# Mutating a minibinder against lumazine synthase

The target was a bacterial 6,7-dimethyl-8-ribityllumazine synthase, an enzyme of riboflavin biosynthesis. Its binding site comprised a mostly helical surface and an adjoining loop.

Target sequence: MYREINRTQVPQDIAKDFKIAVVYASWHPEIIDKLIEGAKSTAIEANVPEENLQYFQVAGSYEIPQMVECLARSQTYAAIVPLGCVVQGRTNHFDLICNMLSTSLDQIGRKHAVAVSFGIVTAKDMDQAISRADGTKGNKGQEAMNAALSLAVSMKSAQ

Starting binder, 84 residues: MTPSEDAHEFFLAFGFDDLAADLEEAVANHPELMENLDDPEEADEVMDAREFLIFLLVRGLSKADDLEQRRETAEFYRDFKAKQ

Folding the sequences together gives this model.
């Protein structure tokens, strides 16, 4: 019997008790709304009760790490799903913002032992950003929620 | 005391002299933006990367009440800056 078979026998209803924080930025609201819907539908399909999804709005993508760390410190949430959108033509500091977001979110998740995913669309232009949220090239919010739930399940099993 | 003045005292007291110097320059170049920190969109538009990084740091410090959190925030930005 393989180790993979034993891992697939973990109770599939484990997510029903998860509380999930969704942290989203206010910039590019049409894109963000699609990311939120993708994340929400993914969590519901994974048997997370809708009342266990808590939403936290921040002004811009650069505020996301501070809110995520606040929520991670509380130890309330099985996972935190940051959602944002950074478009190269809409900021003078594209590389700075993108690097800061990825570095800080990774460090927060490790520091507090909380599943933190990366639901930030980073795109060269608005057309690319839209395509990452509208189903054309998938939905980054769906992908980020899937990643967060998968990691949260794995971390719970390792405890 | 403004958030920038508070951050400057903190940087000097805890040995973040390089961040203190960056803050002094940002205040000199953008006094209004650095005084009230309310307009990150304008800061993004008019500041260079070094100035914008210190703007974001000082905003982060203004929201942290815990000394350990403030030190960790300053250390993160100093280390992040060094890798750029």
């Amino acid at each position: 019997m393989y180790r993979e078979i034993n891992r697939t026998q973990v109770p599939q209803d484990i997510a029903k008790d998860f509380k999930i924080a969704v942290v989203y930025a206010s910039w590019h609201p049409e894109i963000i709304d699609k990311l939120i819907e993708g994340a929400k539908s993914t969590a519901i399909e994974a048997n997370v009760p809708e009342e266990n999804l808590q939403y936290f709005q921040v002004a811009g993508s650069y505020e996301i790490p501070q809110m995520v760390e606040c929520l991670a410190r509380s130890q309330t949430y099985a996972a935190i799903v940051p959602l944002g959108c950074v478009v190269q033509g809409r900021t003078n500091h594209f590389d700075l913002i993108c690097n800061m977001l990825s570095t800080s979110l990774d460090q927060i998740g490790r520091k507090h032992a909380v599943a933190v995913s990366f639901g930030i669309v980073t795109a060269k232009d608005m057309d690319q950003a839209i395509s990452r949220a509208d189903g054309t090239k998938g939905n980054k919010g769906q992908e980020a929620m899937n990643a967060a739930l998968s990691l949260a399940v794995s971390m719970k099993s390792a405890q | 005391m403004t958030p920038s003045e508070d951050a400057h005292e903190f940087f000097l007291a805890f040995g973040f002299d390089d961040l203190a110097a960056d803050l002094e320059e940002a205040v000199a170049n953008h006094p209004e933006l650095m005084e009230n920190l309310d307009d990150p969109e304008e800061a993004d538009e008019v500041m260079d990367a070094r100035e914008f990084l210190i703007f974001l740091l000082v905003r982060g410090l203004s929201k942290a009440d815990d000394l350990e959190q403030r030190r960790e925030t300053a250390e993160f930005y100093r280390d992040f800056k060094a890798k750029q």

On the target, Y62, L96, I97 and M100 formed a hydrophobic patch, flanked by the R90–H93 loop and the charged residues E63, E69, R73 and K111.

All structures, and every gain or loss described here, were computed rather than measured. Each binder mutant was compared with the parent sequence, the best design up to that point, and replaced it only if predicted to be better.

## 1. D66N and F76M

Binder loop residue D66 formed a salt bridge with target R73, while F76 in helix 6 packed against target M100, T103, S104 and Q107. The mutations were predicted to be deleterious, and no reliable complex emerged. Losing the charge, the aromatic ring or both may have been responsible.

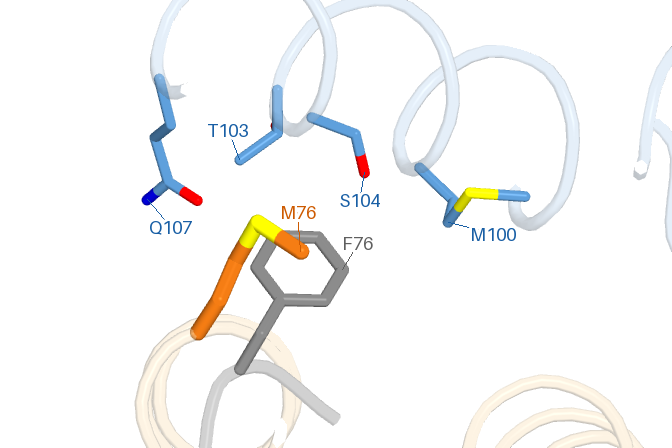
F76M beside target M100, T103, S104 and Q107, with the old side chain in gray, the new one in orange and target residues in blue. Throughout, dashed lines are the polar contacts of just the one model drawn; the text counts only contacts that most of the models share.

## 2. E41K and A43K

In binder helix 4, E41 lay against target W27 and hydrogen-bonded to it, whereas A43 had no consistent contact. Predicted affinity was lower, and the binder's placement was uncertain. Lysine cannot accept a hydrogen bond as glutamate does, which may have mattered alongside the added positive charge.

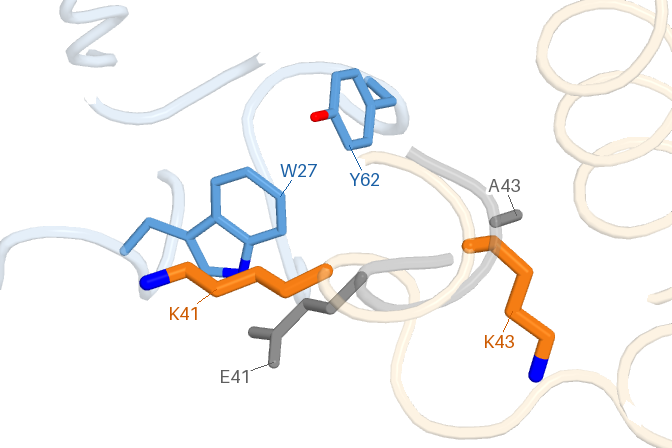
E41K and A43K with target W27 and Y62.

## 3. A49G and K63A

Both positions lay in binder helix 5, where A49 grazed target H93 and L96, and K63 grazed target E63 and Q66. The pair was predicted to be strongly deleterious and gave no dependable model. Such light contacts did not explain the loss, although glycine may have destabilized the helix.

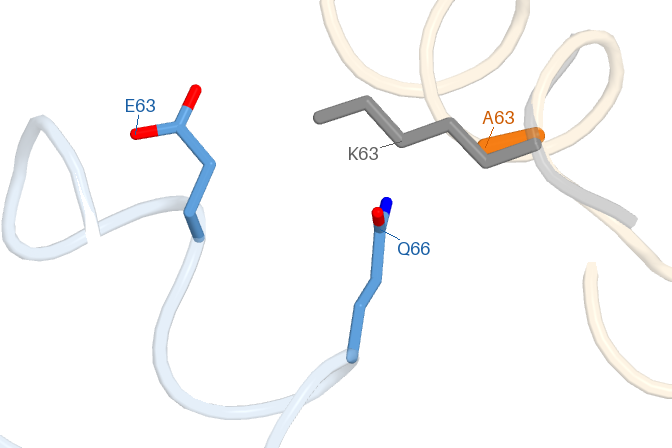
K63A overlaid on the parent's pose, near target E63 and Q66.

## 4. L56M and F80L

L56 in binder helix 5 rested on target Y62 and M100, and F80 in helix 6 covered target L96, N99 and M100. The mutant had lower predicted affinity, with no well-defined binding mode. Both replacements were hydrophobic, suggesting that shape also mattered on this patch.

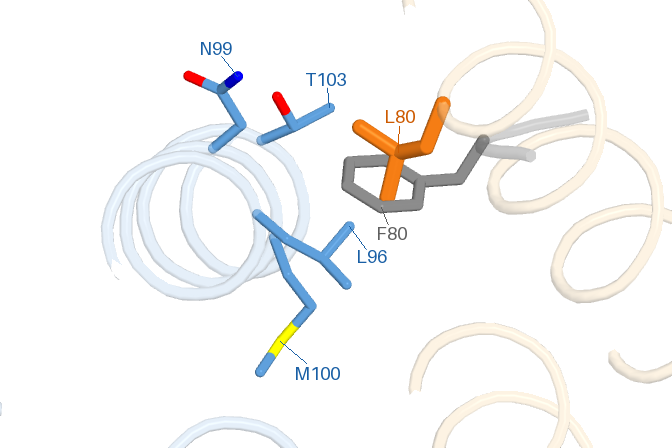
F80L with target L96, N99, M100 and T103.

## 5. E72K and F76N

E72 in binder helix 6 formed a salt bridge with target K111 but also sat near the like-charged target E69. F76 lay across the target surface from M100 to Q107. Predicted affinity was much lower, and the complex could not be modelled confidently. Lysine might have repelled target K111, and the small, polar asparagine probably could not replace the ring's packing.

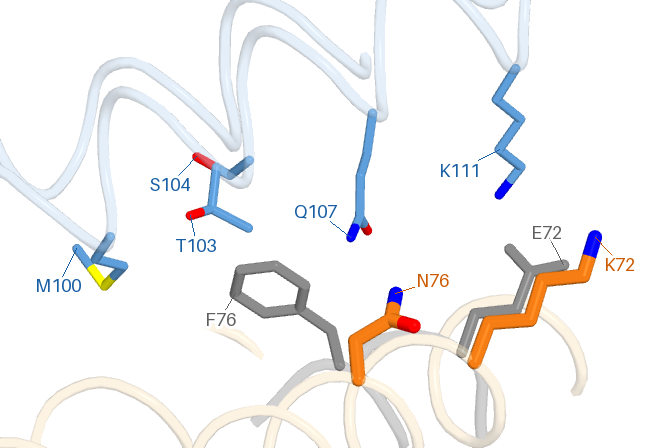
F76N and E72K superimposed on the parent's pose, with target M100, T103, S104, Q107 and K111.

## 6. P40I and E72N

P40 in binder helix 4 packed against target Y62, and E72 lay between the opposite charges of target E69 and K111. These mutations were predicted to be beneficial, and the mutant became the parent sequence.

I40 kept the contact with Y62. N72 hydrogen-bonded to both E69 and K111 and packed against E69, while binder E68 gained packing and a salt bridge with target R73. A neutral amide can both donate and accept hydrogen bonds, so it plausibly suited the mixed charges, though isoleucine may also have contributed.

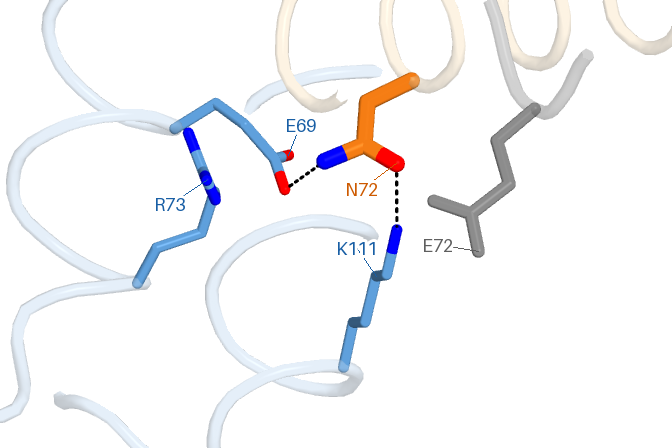
E72N with target E69, R73 and K111.

## 7. D44T and D65K

D44 in binder helix 4 hydrogen-bonded to target T91, N92 and H93 and packed against T91 and H93. Binder loop residue D65 only brushed target C70. Predicted affinity was higher, so both mutations were carried forward.

T44 retained just a backbone hydrogen bond to target N92, while K65 packed against C70. Binder L56 contacted target M100, and binder Q69 gained packing on target Q66 and a hydrogen bond to target E69. Gains along the target helices may have outweighed the lost loop contacts, and removing two acidic groups may have reduced repulsion.

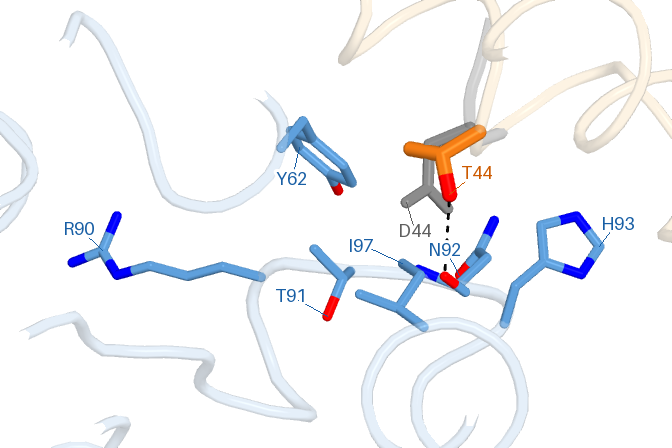
D44T with the target's R90–H93 loop, Y62 and I97.

## 8. R59N and K65F

R59 in binder helix 5 formed a salt bridge with target E63, and K65 lay against target C70. The changes were predicted to be highly deleterious, leaving the binder without a clear position. Asparagine was too short and uncharged to reproduce the salt bridge, and phenylalanine may have fitted poorly beside C70.

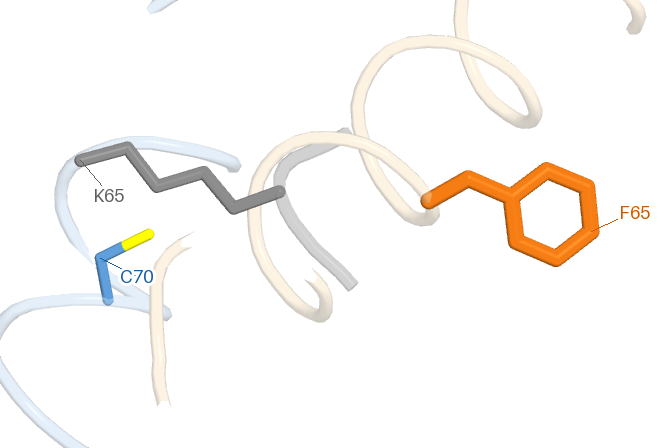
K65F placed on the parent's pose, beside target C70.

## 9. L56P and F76Y

Binder L56 contacted target Y62 and M100, while binder F76 occupied the neighboring surface around target M100, T103 and S104. Predicted affinity was far lower.

P56 touched only Y62. Y76 left that surface, hydrogen-bonding to target E69 and packing against E69, Q107 and I108. Binder E41 gained packing on target W27, but binder G60 and Q69 lost their contacts with target Q66, and Q69 also lost its bond to target E69. Proline may have distorted helix 5, and the tyrosine hydroxyl may have drawn the ring away from M100.

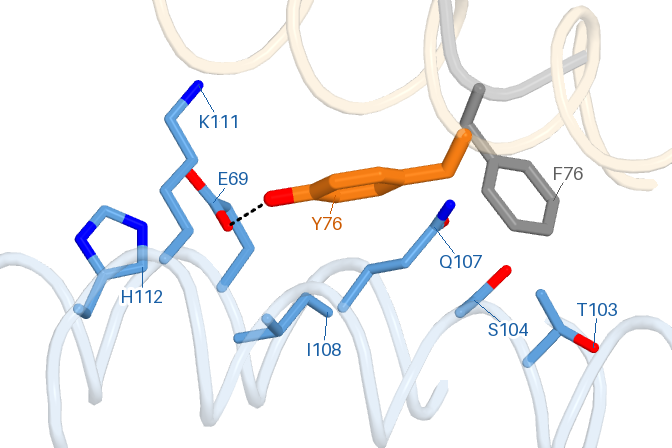
F76Y with target E69, T103, S104, Q107 and I108.

## 10. F52L and G60A

In binder helix 5, F52 packed against target Y62, H93 and I97, and the backbone of G60 hydrogen-bonded to target Q66. The combination was predicted to be beneficial and was adopted as the parent sequence.

L52 contacted H93 and I97 but no longer Y62, and A60 preserved the backbone bond. Binder T44 gained a backbone hydrogen bond to target T91, and binder E45 packed against target R90. The smaller leucine may have let the binder settle against the loop, while alanine may have stabilized the helix; the two effects were not separated.

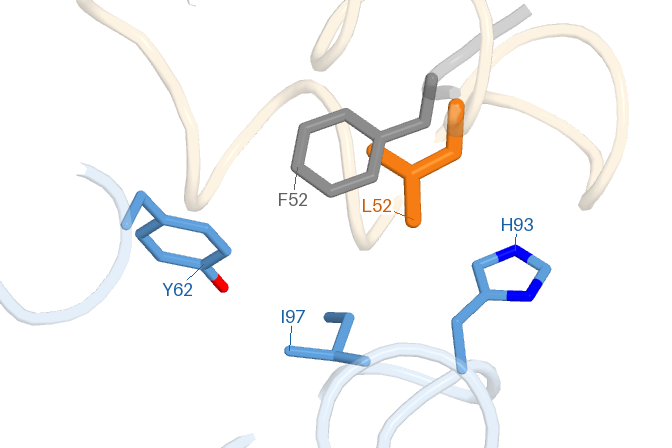
F52L with target Y62, H93 and I97.

## 11. K63R and K65I

Binder K63 now packed against target E63 and formed a salt bridge with it, while binder K65 touched target C70. Much lower affinity was predicted, with no trustworthy arrangement of the complex. Arginine preserved the charge, so its bulkier head group or the branched, uncharged isoleucine could have been at fault.

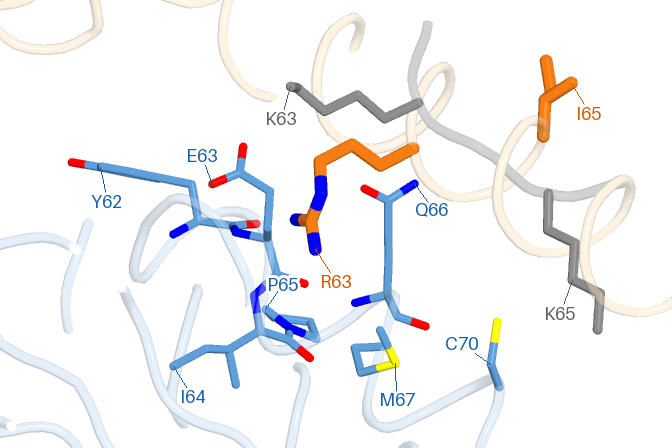
K63R and K65I overlaid on the parent's pose, with target Y62–M67 and C70.

## 12. L53K and E68I

L53 in binder helix 5 packed against target L96, and E68 in helix 6 lay along target R73 in a salt bridge. This pair was predicted to be severely deleterious, and its binding mode was unresolved. Placing a charge against leucine and a hydrocarbon against arginine probably mismatched both sites.

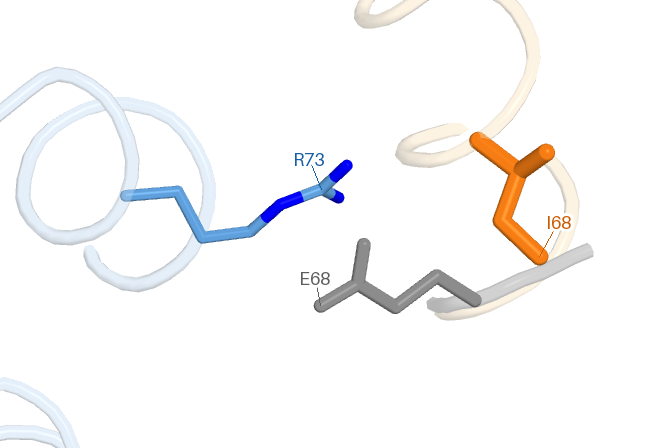
E68I superimposed on the parent's pose, beside target R73.

## 13. T44D and A49E

Binder T44 made a backbone hydrogen bond to target T91, and binder A49 lightly touched target H93 and L96. With aspartate restored at 44 and glutamate added at 49, predicted affinity was markedly lower.

D44 again hydrogen-bonded to target T91, N92 and H93, and E49 packed against L96. However, binder E45 lost its packing and salt bridge with target R90, and binder L52 lost target I97. The extra hydrogen bonds apparently did not offset these losses or the cost of a charge beside L96.

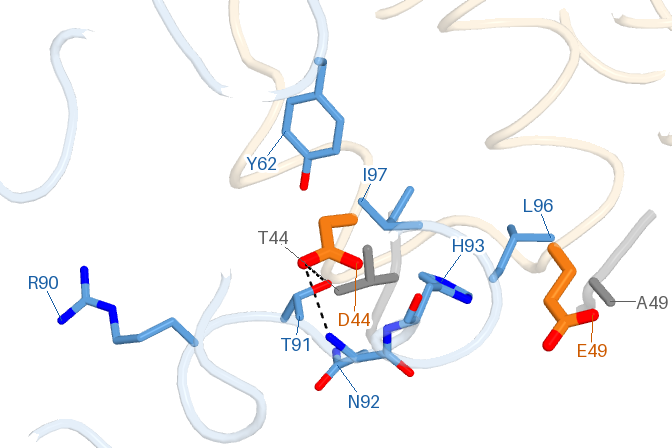
T44D and A49E with the target's R90–H93 loop, L96 and I97.

## 14. D48T and N72E

Binder loop residue D48 made marginal contact with target H93, and binder N72 bridged target E69 and K111. The mutations were predicted to be strongly deleterious and yielded no convincing complex. Glutamate probably reintroduced repulsion from E69, consistent with mutant 6, although D48T may have disturbed the start of helix 5.

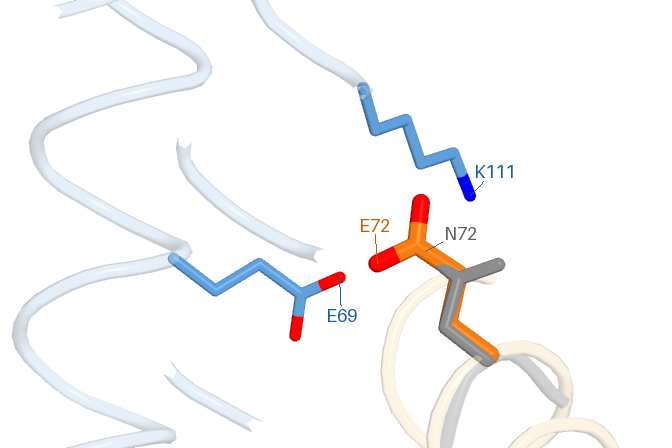
N72E laid onto the parent's pose, with target E69 and K111.

## 15. L56D and F76I

Binder L56 packed against target Y62 and M100, and binder F76 against target M100, T103 and S104. Predicted affinity was substantially lower, and the binder's orientation was uncertain. Aspartate would have been costly to bury in this patch, and isoleucine may have lacked the ring's reach.

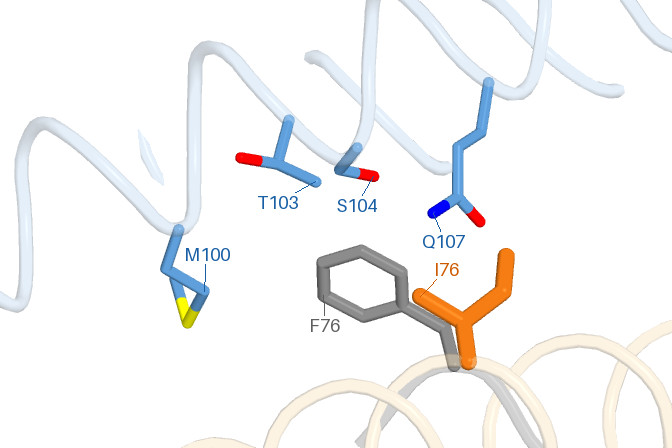
F76I placed on the parent's pose, with target M100, T103, S104 and Q107.

## 16. K63L and Q69E

Binder K63 was paired with target E63. Q69 in binder helix 6 packed against target Q66 and hydrogen-bonded to its backbone and to target E69. The mutant was predicted to have far lower affinity, and no reliable structure of the complex resulted. Leucine could not form the salt bridge, and glutamate would have replaced a hydrogen-bond donor with a negative charge facing target E69.

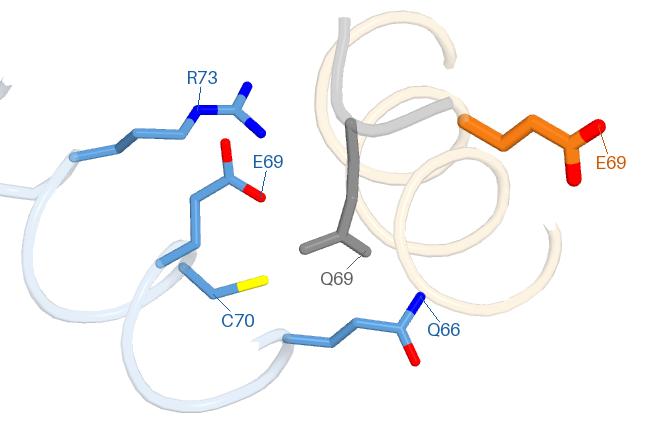
Q69E overlaid on the parent's pose, with target Q66, E69, C70 and R73.

## 17. T44S and A49L

Binder T44 contacted target T91 through a backbone hydrogen bond, while binder A49 sat at the fringe of target H93 and L96. The pair was predicted to be very deleterious, without a settled binding mode. Serine could in principle have kept that bond, so the contacts offered little explanation, though leucine may have crowded position 49.

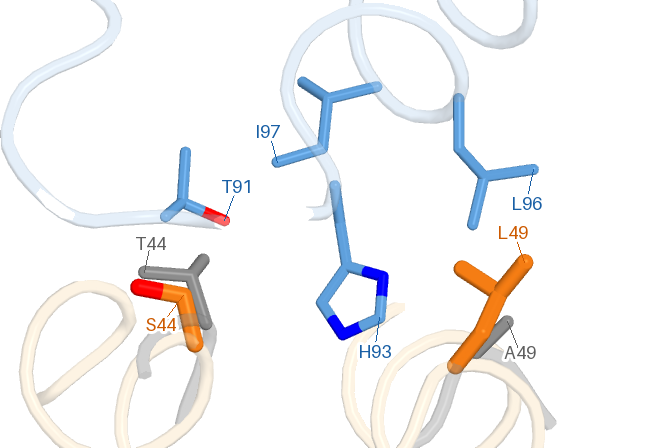
T44S and A49L superimposed on the parent's pose, with target T91, H93, L96 and I97.

## The final design

Mutant 10 was the best overall, carrying P40I, D44T, F52L, G60A, D65K and E72N. Its interface was modelled with confidence, and its predicted affinity was much higher than that of the starting binder.

Final sequence: MTPSEDAHEFFLAFGFDDLAADLEEAVANHPELMENLDDIEEATEVMDARELLIFLLVRALSKAKDLEQRRNTAEFYRDFKAKQ

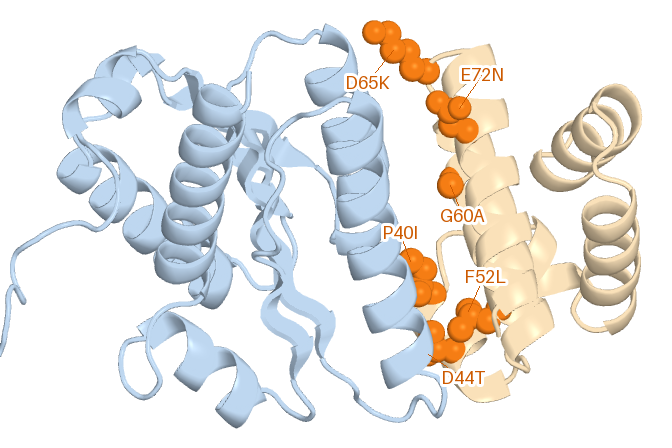
The final complex, with the target in pale blue, the binder in pale orange and side chains that differ from the start as orange spheres.

## What the predictions favored for this target

Because mutations came in pairs, preferences at individual positions remained inferences. The predictions favored a hydrophobic center on the binder: I40 against target Y62, leucines at 52, 53 and 56 over target Y62, H93, L96, I97 and M100, and aromatic F76, Y77 and F80 around target M100. Every mutant that replaced L56 or F76 fared worse, even with similar side chains.

Around this center, they favored complementary charges: binder R59 and K63 against target E63, binder D66 and E68 against target R73, and binder E45 against target R90. Neutral amides at binder 69 and 72 suited target E69 and its neighbors Q66 and K111. The best design also had lysine at 65 beside target C70, threonine at 44 by the target loop, and alanines at 49 and 60.

The predictions argued against charges on the hydrophobic patch, acidic side chains facing target E69, broken salt bridges, and proline or glycine within helix 5. Additional hydrogen bonds to the target loop did not appear to be worth a loss of packing elsewhere.